The target was an ArsR family transcriptional regulator from Thermotoga.

Target sequence: MMNPTRLRILLLLSKKDMCVGKIAEILRMDQSAVSAQLKVLRHLNLVKAKRHGRYMRYKLNNKHVRNILREGFKYVLKTSQ

Starting nanobody, numbered sequentially along the chain: EVQLQASGGGLVQAGGSLRLSCAASGSGFVPLIWAWYRQSPGKERELVAKSLNEVTYYADSVKGRFTISNDAAKNTVDLQMNSLKPEDTAVYYCNALIMGGGGGGSPIYNVWGQGTQVTVSS

Predicted structure:
């Protein structure tokens, strides 16, 4: 279920909550394409959205998702050269 | 294009402390992994410390003496070096694994800063 684009979005959101426009800017993607990926991640309960003015700000869904990513980060840092 | 600028090196007596800083500049990017490396004359560049968000990793030779920290709002990483020894003498380099910013042709790529000399006298 996880392709590289969705993983990159999760990595970005692990650093900072963001609106679609910012995610699209960093990934060099159309906003509509990013929105489609965020809908899938939201359906999977990996991210959630909160209204921020007229835009939606996305974040990791909860502490459990953040902890799973954190364990992956520990592995990557220990094994990377 | 993202650029890294390191600072904070210098000459210090054994037992002393120094704090290195490294700042990333550019637009449309996110640093994913920060690292400090060092290189002494005649030796290969070696990893000193890495961080990914709040998760850190240290070389055995510096554990307990050095602390890596990052500031996501400022796009900076620091290396606090305490209880310095003459064997810590090296050129220190910051490195960041970057997403975005248009560099490298890849969506994720490494950027290196210029080295900063740390000299620890006995």
């Amino acid at each position: 279920m996880m392709n590289p684009t969705r993983l990159r979005i999760l990595l970005l959101l692990s650093k900072k909550d963001m609106c679609v426009g910012k995610i699209a800017e960093i990934l060099r993607m159309d906003q509509s394409a990013v929105s489609a990926q965020l809908k899938v991640l939201r359906h999977l309960n990996l991210v959630k959205a909160k209204r921020h003015g007229r835009y939606m700000r996305y974040k990791l869904n909860n502490k459990h998702v953040r902890n799973i990513l954190r364990e992956g980060f520990k592995y990557v840092l220990k094994t990377s050269q | 294009e993202v650029q890294l600028q390191a600072s904070g090196g210098g000459l210090v007596q054994a037992g002393g402390s120094l704090r290195l800083s490294c700042a990333a500049s550019g637009s449309g990017f996110v640093p994913l992994i920060w690292a400090w490396y060092r290189q002494s004359p005649g030796k290969e560049r070696e990893l000193v410390a890495k961080s990914l968000n709040e998760v850190t990793y240290y070389a055995d030779s510096v554990k307990g003496r050095f602390t890596i920290s990052n500031d996501a709002a400022k796009n900076t990483v620091d290396l606090q070096m305490n209880s310095l020894k003459p064997e810590d003498t090296a050129v220190y380099y910051c490195n960041a694994l970057i997403m975005g910013g248009g560099g490298g042709g890849s969506p994720i790529y490494n950027v290196w800063g210029q080295g900063t000399q740390v000299t620890v006298s006995s």

All structures and effects on binding were computed, and none was tested experimentally.

The first variant was Leu32→Tyr/Pro107→Leu. Leu32 in CDR1 had rested on target Leu11, and Pro107 in CDR3 on target Arg8. The pair was predicted to strengthen the interaction and became the template. Tyr32 still met Leu11, while Leu107 covered target Arg8, Leu27 and Arg28. Binder Leu52 also reached target Val76, and the Gly105 backbone hydrogen-bonded to Arg28. Leucine's longer reach may have helped, though the two effects were not separated.

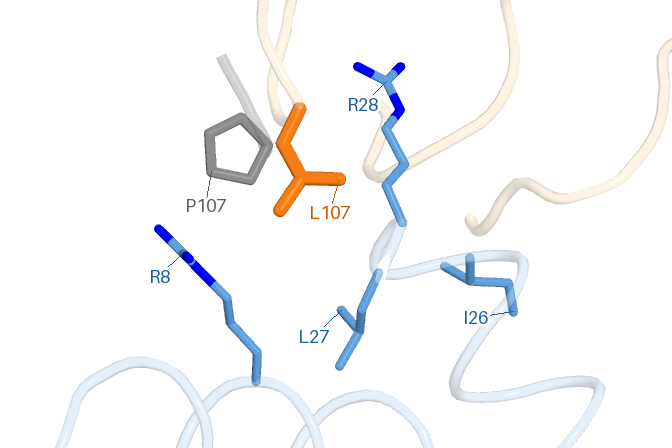
Pro107→Leu beside target Arg8, Leu27 and Arg28, with the old side chain gray, the new one orange and target residues blue. The close-ups each come from a single predicted structure, whose polar contacts are dashed; the description keeps to bonds found in a majority of the models.

Ile33→Leu altered a CDR1 residue lying against target Leu77. In the model, it appeared to leave the binder worse at binding than the template. Leu33 only grazed Leu77, and binder Leu52 lost target Val76. Moving the side chain's branch point probably loosened the hydrophobic fit.

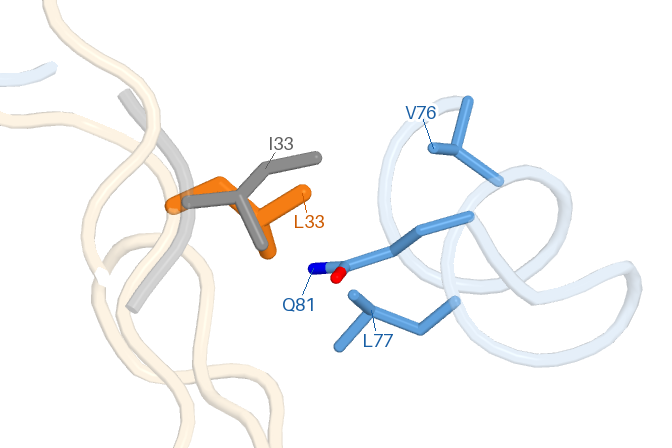
Ile33→Leu with target Val76, Leu77 and Gln81.

Leu107→Met replaced the leucine spanning target Arg8, Leu27 and Arg28. Placed in the template, it shifted predicted binding sharply for the worse. Methionine touched the same residues, but the Gly105 hydrogen bond and some CDR2 packing disappeared. A flexible, unbranched chain may have braced CDR3 less well.

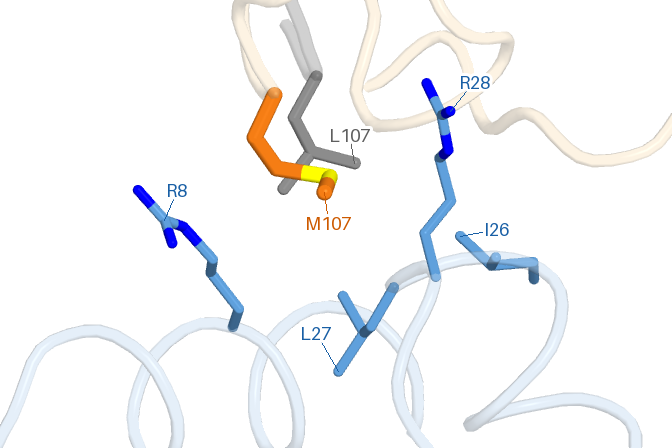
Leu107→Met with target Arg8, Leu27 and Arg28.

Thr56→Leu/Gly101→Ala changed a CDR2 residue that skimmed target Leu77 and a CDR3 residue that skimmed target Arg28. Simulations predicted that the variant would bind far less favorably than the template. Both positions remained peripheral, and the backbone hydrogen bond to Arg28 moved from binder Gly105 to Gly104. This suggested a rearranged loop but hardly explained so large a loss.

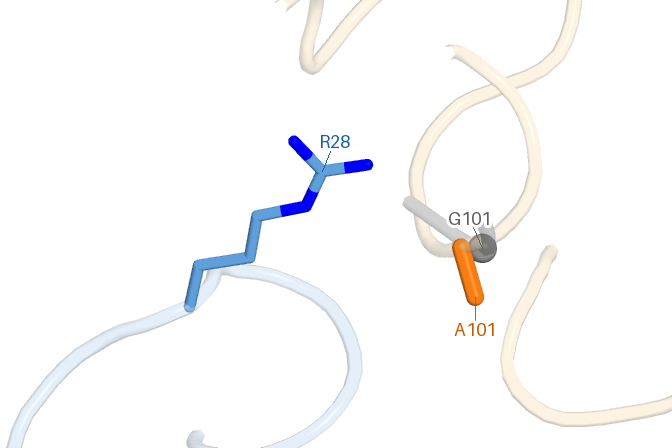
Gly101→Ala beside target Arg28.

Gly28→Ala/Ile33→Val came next, both in CDR1. Gly28 had brushed target Lys22, Glu25 and Ile26, while Ile33 leaned on target Leu77. The predicted result was a weaker interaction. Ala28 settled against Glu25, but Val33 scarcely reached Leu77, and binder Val30 lost Ile26. As with leucine at position 33, poorer packing on Leu77 was a plausible cause.

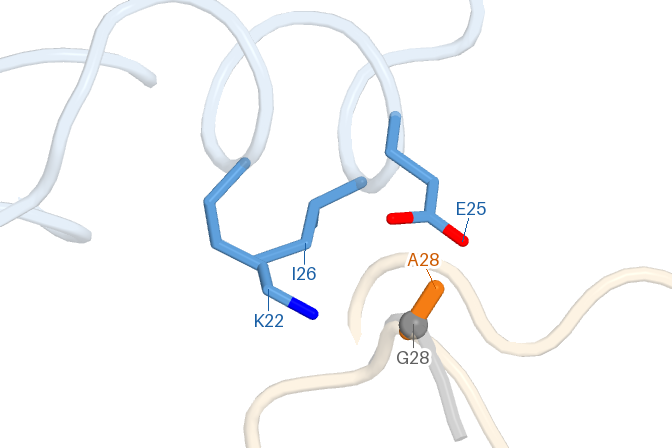
Gly28→Ala with target Lys22, Glu25 and Ile26.

Ser51→Asn/Gly101→Asp replaced residues in marginal contact with target Leu77 and Arg28, respectively. The modeled binder appeared much worse at binding. Asp101 formed a salt bridge with Arg28 and Asn51 stayed marginal, while binder Leu52 lost target Val76 and binder Asn53 lost target Phe73. The charge pair apparently could not offset the lost packing or a stiffer CDR3.

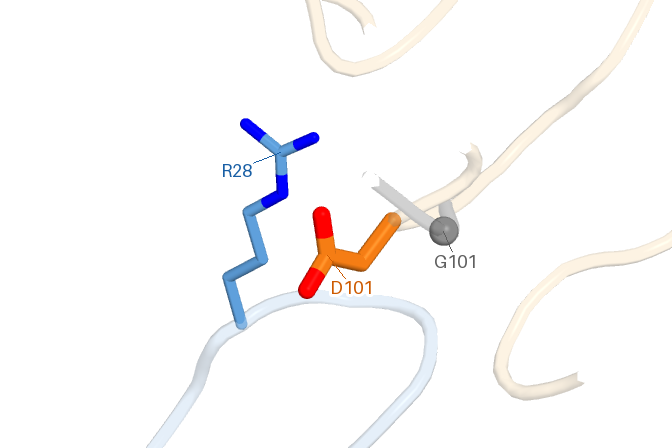
Gly101→Asp beside target Arg28.

Tyr32→Leu/Leu52→Val restored the original residue against target Leu11 and shortened a CDR2 side chain nestled among target Phe73, Val76 and Leu77. Introduced into the template, the mutations shifted computed binding unfavorably. Leu32 kept Leu11 and took over from Pro31 a backbone hydrogen bond to target Lys15, while Val52 fell short of Val76. Either smaller side chain could have buried less surface.

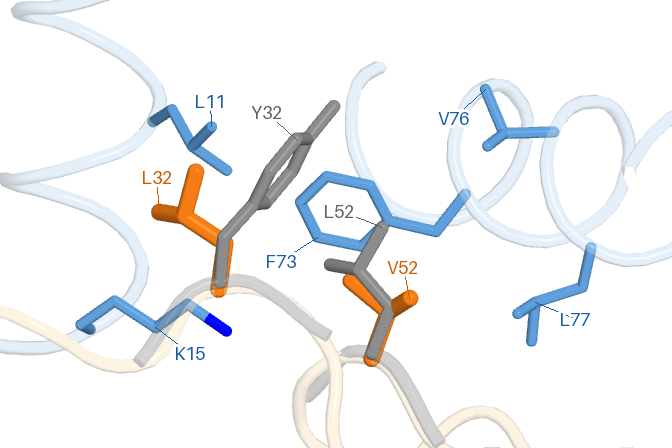
Tyr32→Leu/Leu52→Val with target Leu11, Lys15, Phe73, Val76 and Leu77.

Tyr32→Asp/Leu52→Tyr changed the same positions, which faced target Leu11 and the patch around target Phe73. The simulated variant was predicted to bind far less favorably than the template. No reliable pose emerged, so its contacts could not be read. A charge beside leucine and a bulky ring in the patch were both possible liabilities.

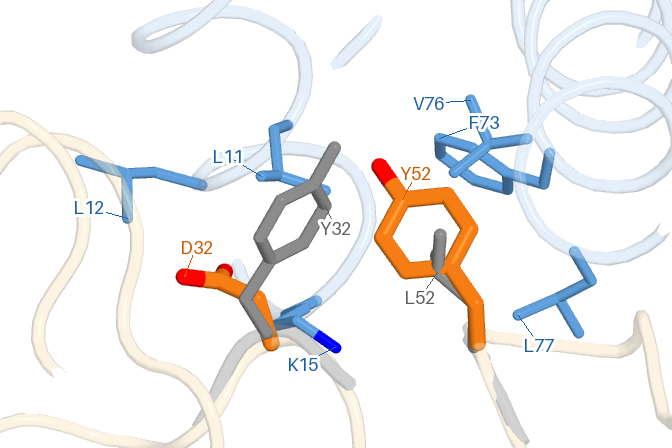
Tyr32→Asp/Leu52→Tyr laid onto the template's pose, near target Leu11, Phe73, Val76 and Leu77.

Glu54→Asp/Tyr57→Leu lay in CDR2, where Glu54 formed a salt bridge with target Arg70 and Tyr57 only brushed target Leu77. This pair strengthened the predicted interaction and became the new template. Asp54 kept the salt bridge, and Leu57 packed against target Leu77 and Lys78. Binder Tyr37 gained a hydrogen bond to the backbone of target Gln81, although Leu52 lost Leu77. Leucine perhaps fitted the helix surface better than tyrosine, but the shorter acid could also have contributed.

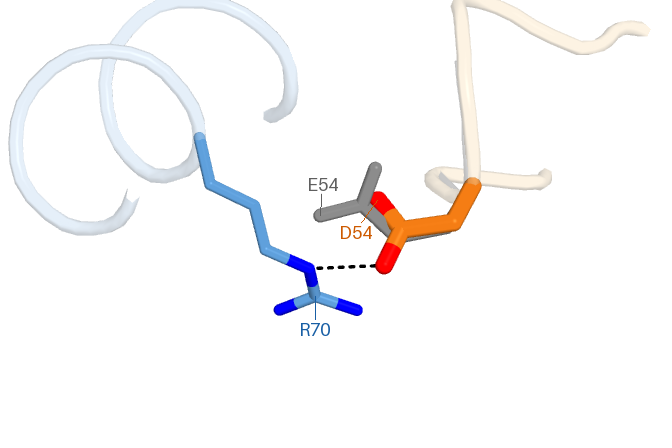
Glu54→Asp beside target Arg70.

Leu52→Arg/Gly104→Asp replaced the leucine on target Phe73 and Val76 and a CDR3 glycine with no steady partner. In the model, this left the binder far worse at binding, and its placement was uncertain. Burying arginine's charge in a hydrophobic patch was probably costly, and Asp104 may also have disturbed its loop.

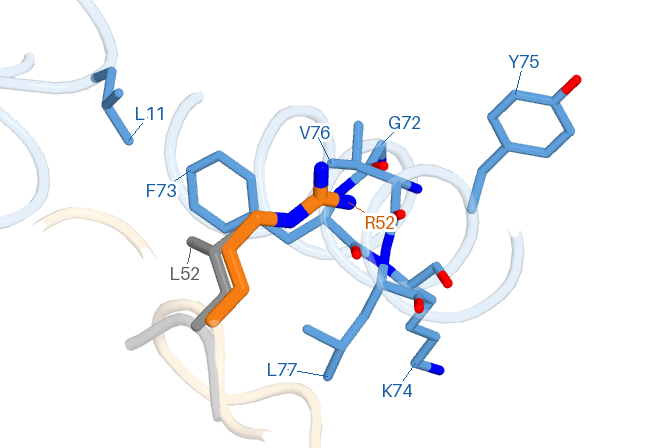
Leu52→Arg laid onto the template's pose, near target Phe73, Val76 and Leu77.

Ile33→Leu/Lys50→Val altered two residues resting on target Leu77, with Lys50 in CDR2 also hydrogen-bonding to the side chain and backbone of target Ser80. Together they shifted predicted binding very unfavorably, leaving no dependable pose. Valine's side chain could not supply those hydrogen bonds, which likely compounded the cost already seen for Leu33.

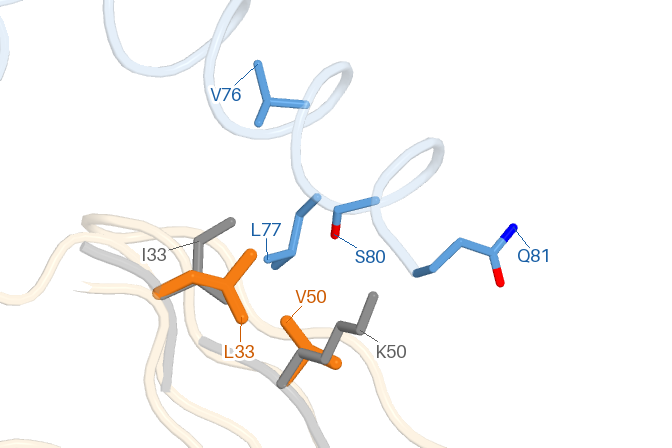
Ile33→Leu/Lys50→Val laid onto the template's pose, near target Leu77 and Ser80.

Ser51→Arg/Leu52→Phe enlarged two neighbors, one grazing target Leu77 and the other seated on target Phe73 and Val76. From the simulations, the variant was expected to bind much less favorably than the template, and its position on the target was unresolved. Phenylalanine may have been too bulky despite being hydrophobic, though Arg51 could equally have been responsible.

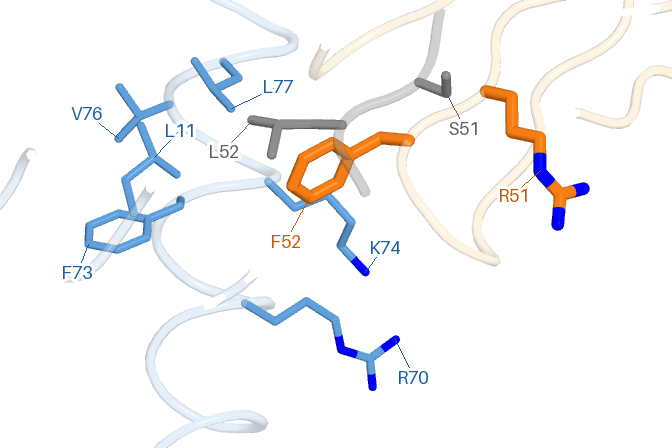
Ser51→Arg/Leu52→Phe with target Phe73, Val76 and Leu77.

Gly28→Leu/Thr56→Leu changed two peripheral residues, the first near target Lys22, Glu25 and Ile26, the second near target Leu77. The prediction was a greatly weakened interaction. Leu28 met Glu25 and Leu56 stayed peripheral. Binder Leu52 lost target Val76, the Tyr37 hydrogen bond vanished, and a backbone bond to target Arg28 passed from Gly101 to Gly102. The added bulk may have nudged the loops out of position.

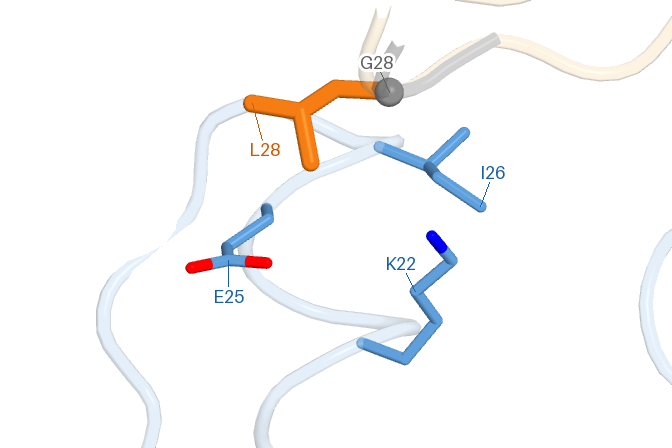
Gly28→Leu with target Lys22, Glu25 and Ile26.

Gly28→Asp/Gly101→Tyr replaced the glycine near target Lys22 and Glu25 and one whose backbone bonded to target Arg28. The binder appeared far poorer at binding in the model. Asp28 formed a salt bridge with Lys22 but sat close to the like-charged Glu25, and Tyr101 lost the bond to Arg28. Repulsion and reduced backbone freedom were both plausible costs.

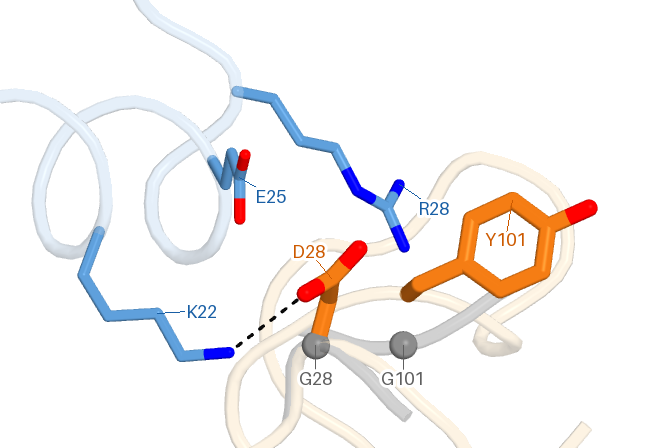
Gly28→Asp/Gly101→Tyr with target Lys22, Glu25 and Arg28.

Gly100→Thr/Gly101→Phe altered CDR3, where Gly100 lightly touched target Ile26 and Arg28, and Gly101 hydrogen-bonded to Arg28. In the template, the pair moved computed binding steeply downward, and no trustworthy pose was found. The loop probably needed conformations that glycine adopts more readily than other residues.

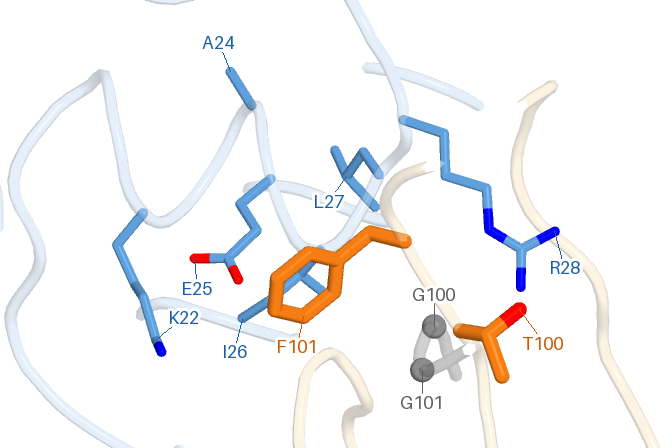
Gly100→Thr/Gly101→Phe laid onto the template's pose, near target Ile26, Leu27 and Arg28.

Pro31→Val changed a CDR1 residue whose backbone hydrogen-bonded to target Lys15. In simulations of the complex, the variant was predicted to bind more favorably than the template, and it replaced that design. Val31 kept the bond to Lys15, binder Met99 gained target Leu11, and the Tyr37 hydrogen bond was lost. Removing the proline ring may have let neighboring residues settle, since the contacts at position 31 did not explain the gain.

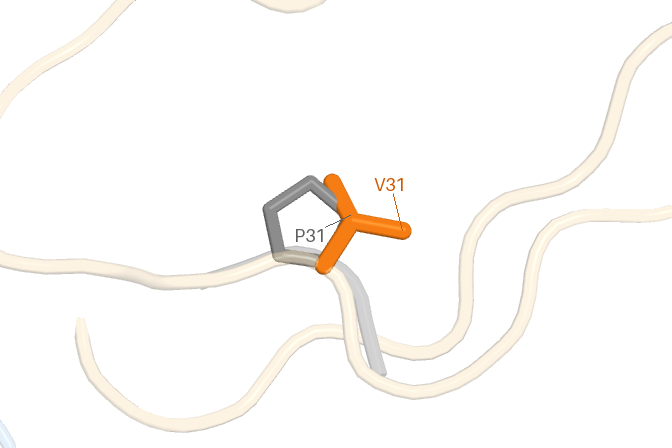
Pro31→Val, with no target residue close enough to be drawn.

This was the best design overall, carrying Pro31→Val/Leu32→Tyr/Glu54→Asp/Tyr57→Leu/Pro107→Leu. It was predicted to bind far better than the starting nanobody, with a confidently modeled interface.

Final sequence: EVQLQASGGGLVQAGGSLRLSCAASGSGFVVYIWAWYRQSPGKERELVAKSLNDVTLYADSVKGRFTISNDAAKNTVDLQMNSLKPEDTAVYYCNALIMGGGGGGSLIYNVWGQGTQVTVSS

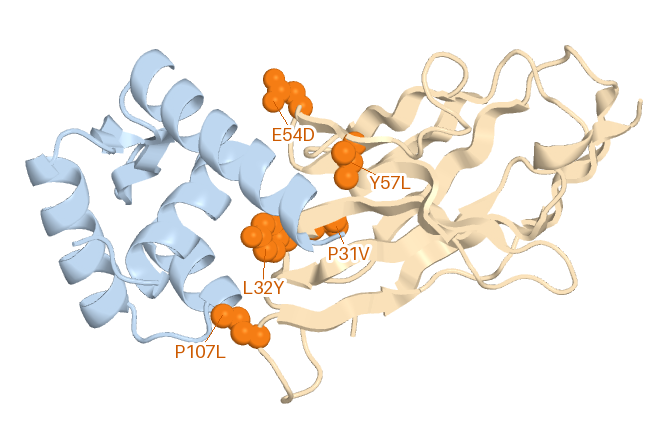
The final complex, with the target pale blue, the binder pale orange and the side chains that differ from the start as orange spheres.

The predictions favored closely fitted aliphatic side chains at binder Ile33, Leu52, Val55 and Leu57, covering the target helix that bears Phe73, Val76 and Leu77. Polar contacts bordered this patch, from an acid at position 54 to target Arg70, from Lys50 to target Ser80, and from Asn53 to target Ser14 and Lys15. Binder Val30, Tyr32, Met99 and Leu107 supplied hydrophobic packing around target Arg8, Leu11, Leu12 and Leu27. Leucine was preferred to methionine at 107 and valine to proline at 31, while a glycine-rich CDR3 held target Arg28 through backbone hydrogen bonds.

The predictions disfavored variants that replaced binder Ile33, Lys50, Ser51, Leu52 or Thr56, or added side chains at Gly28 or the tested CDR3 glycines, even when a new salt bridge formed. Of these positions, only 33 was mutated alone, so the evidence for the others came from pairs.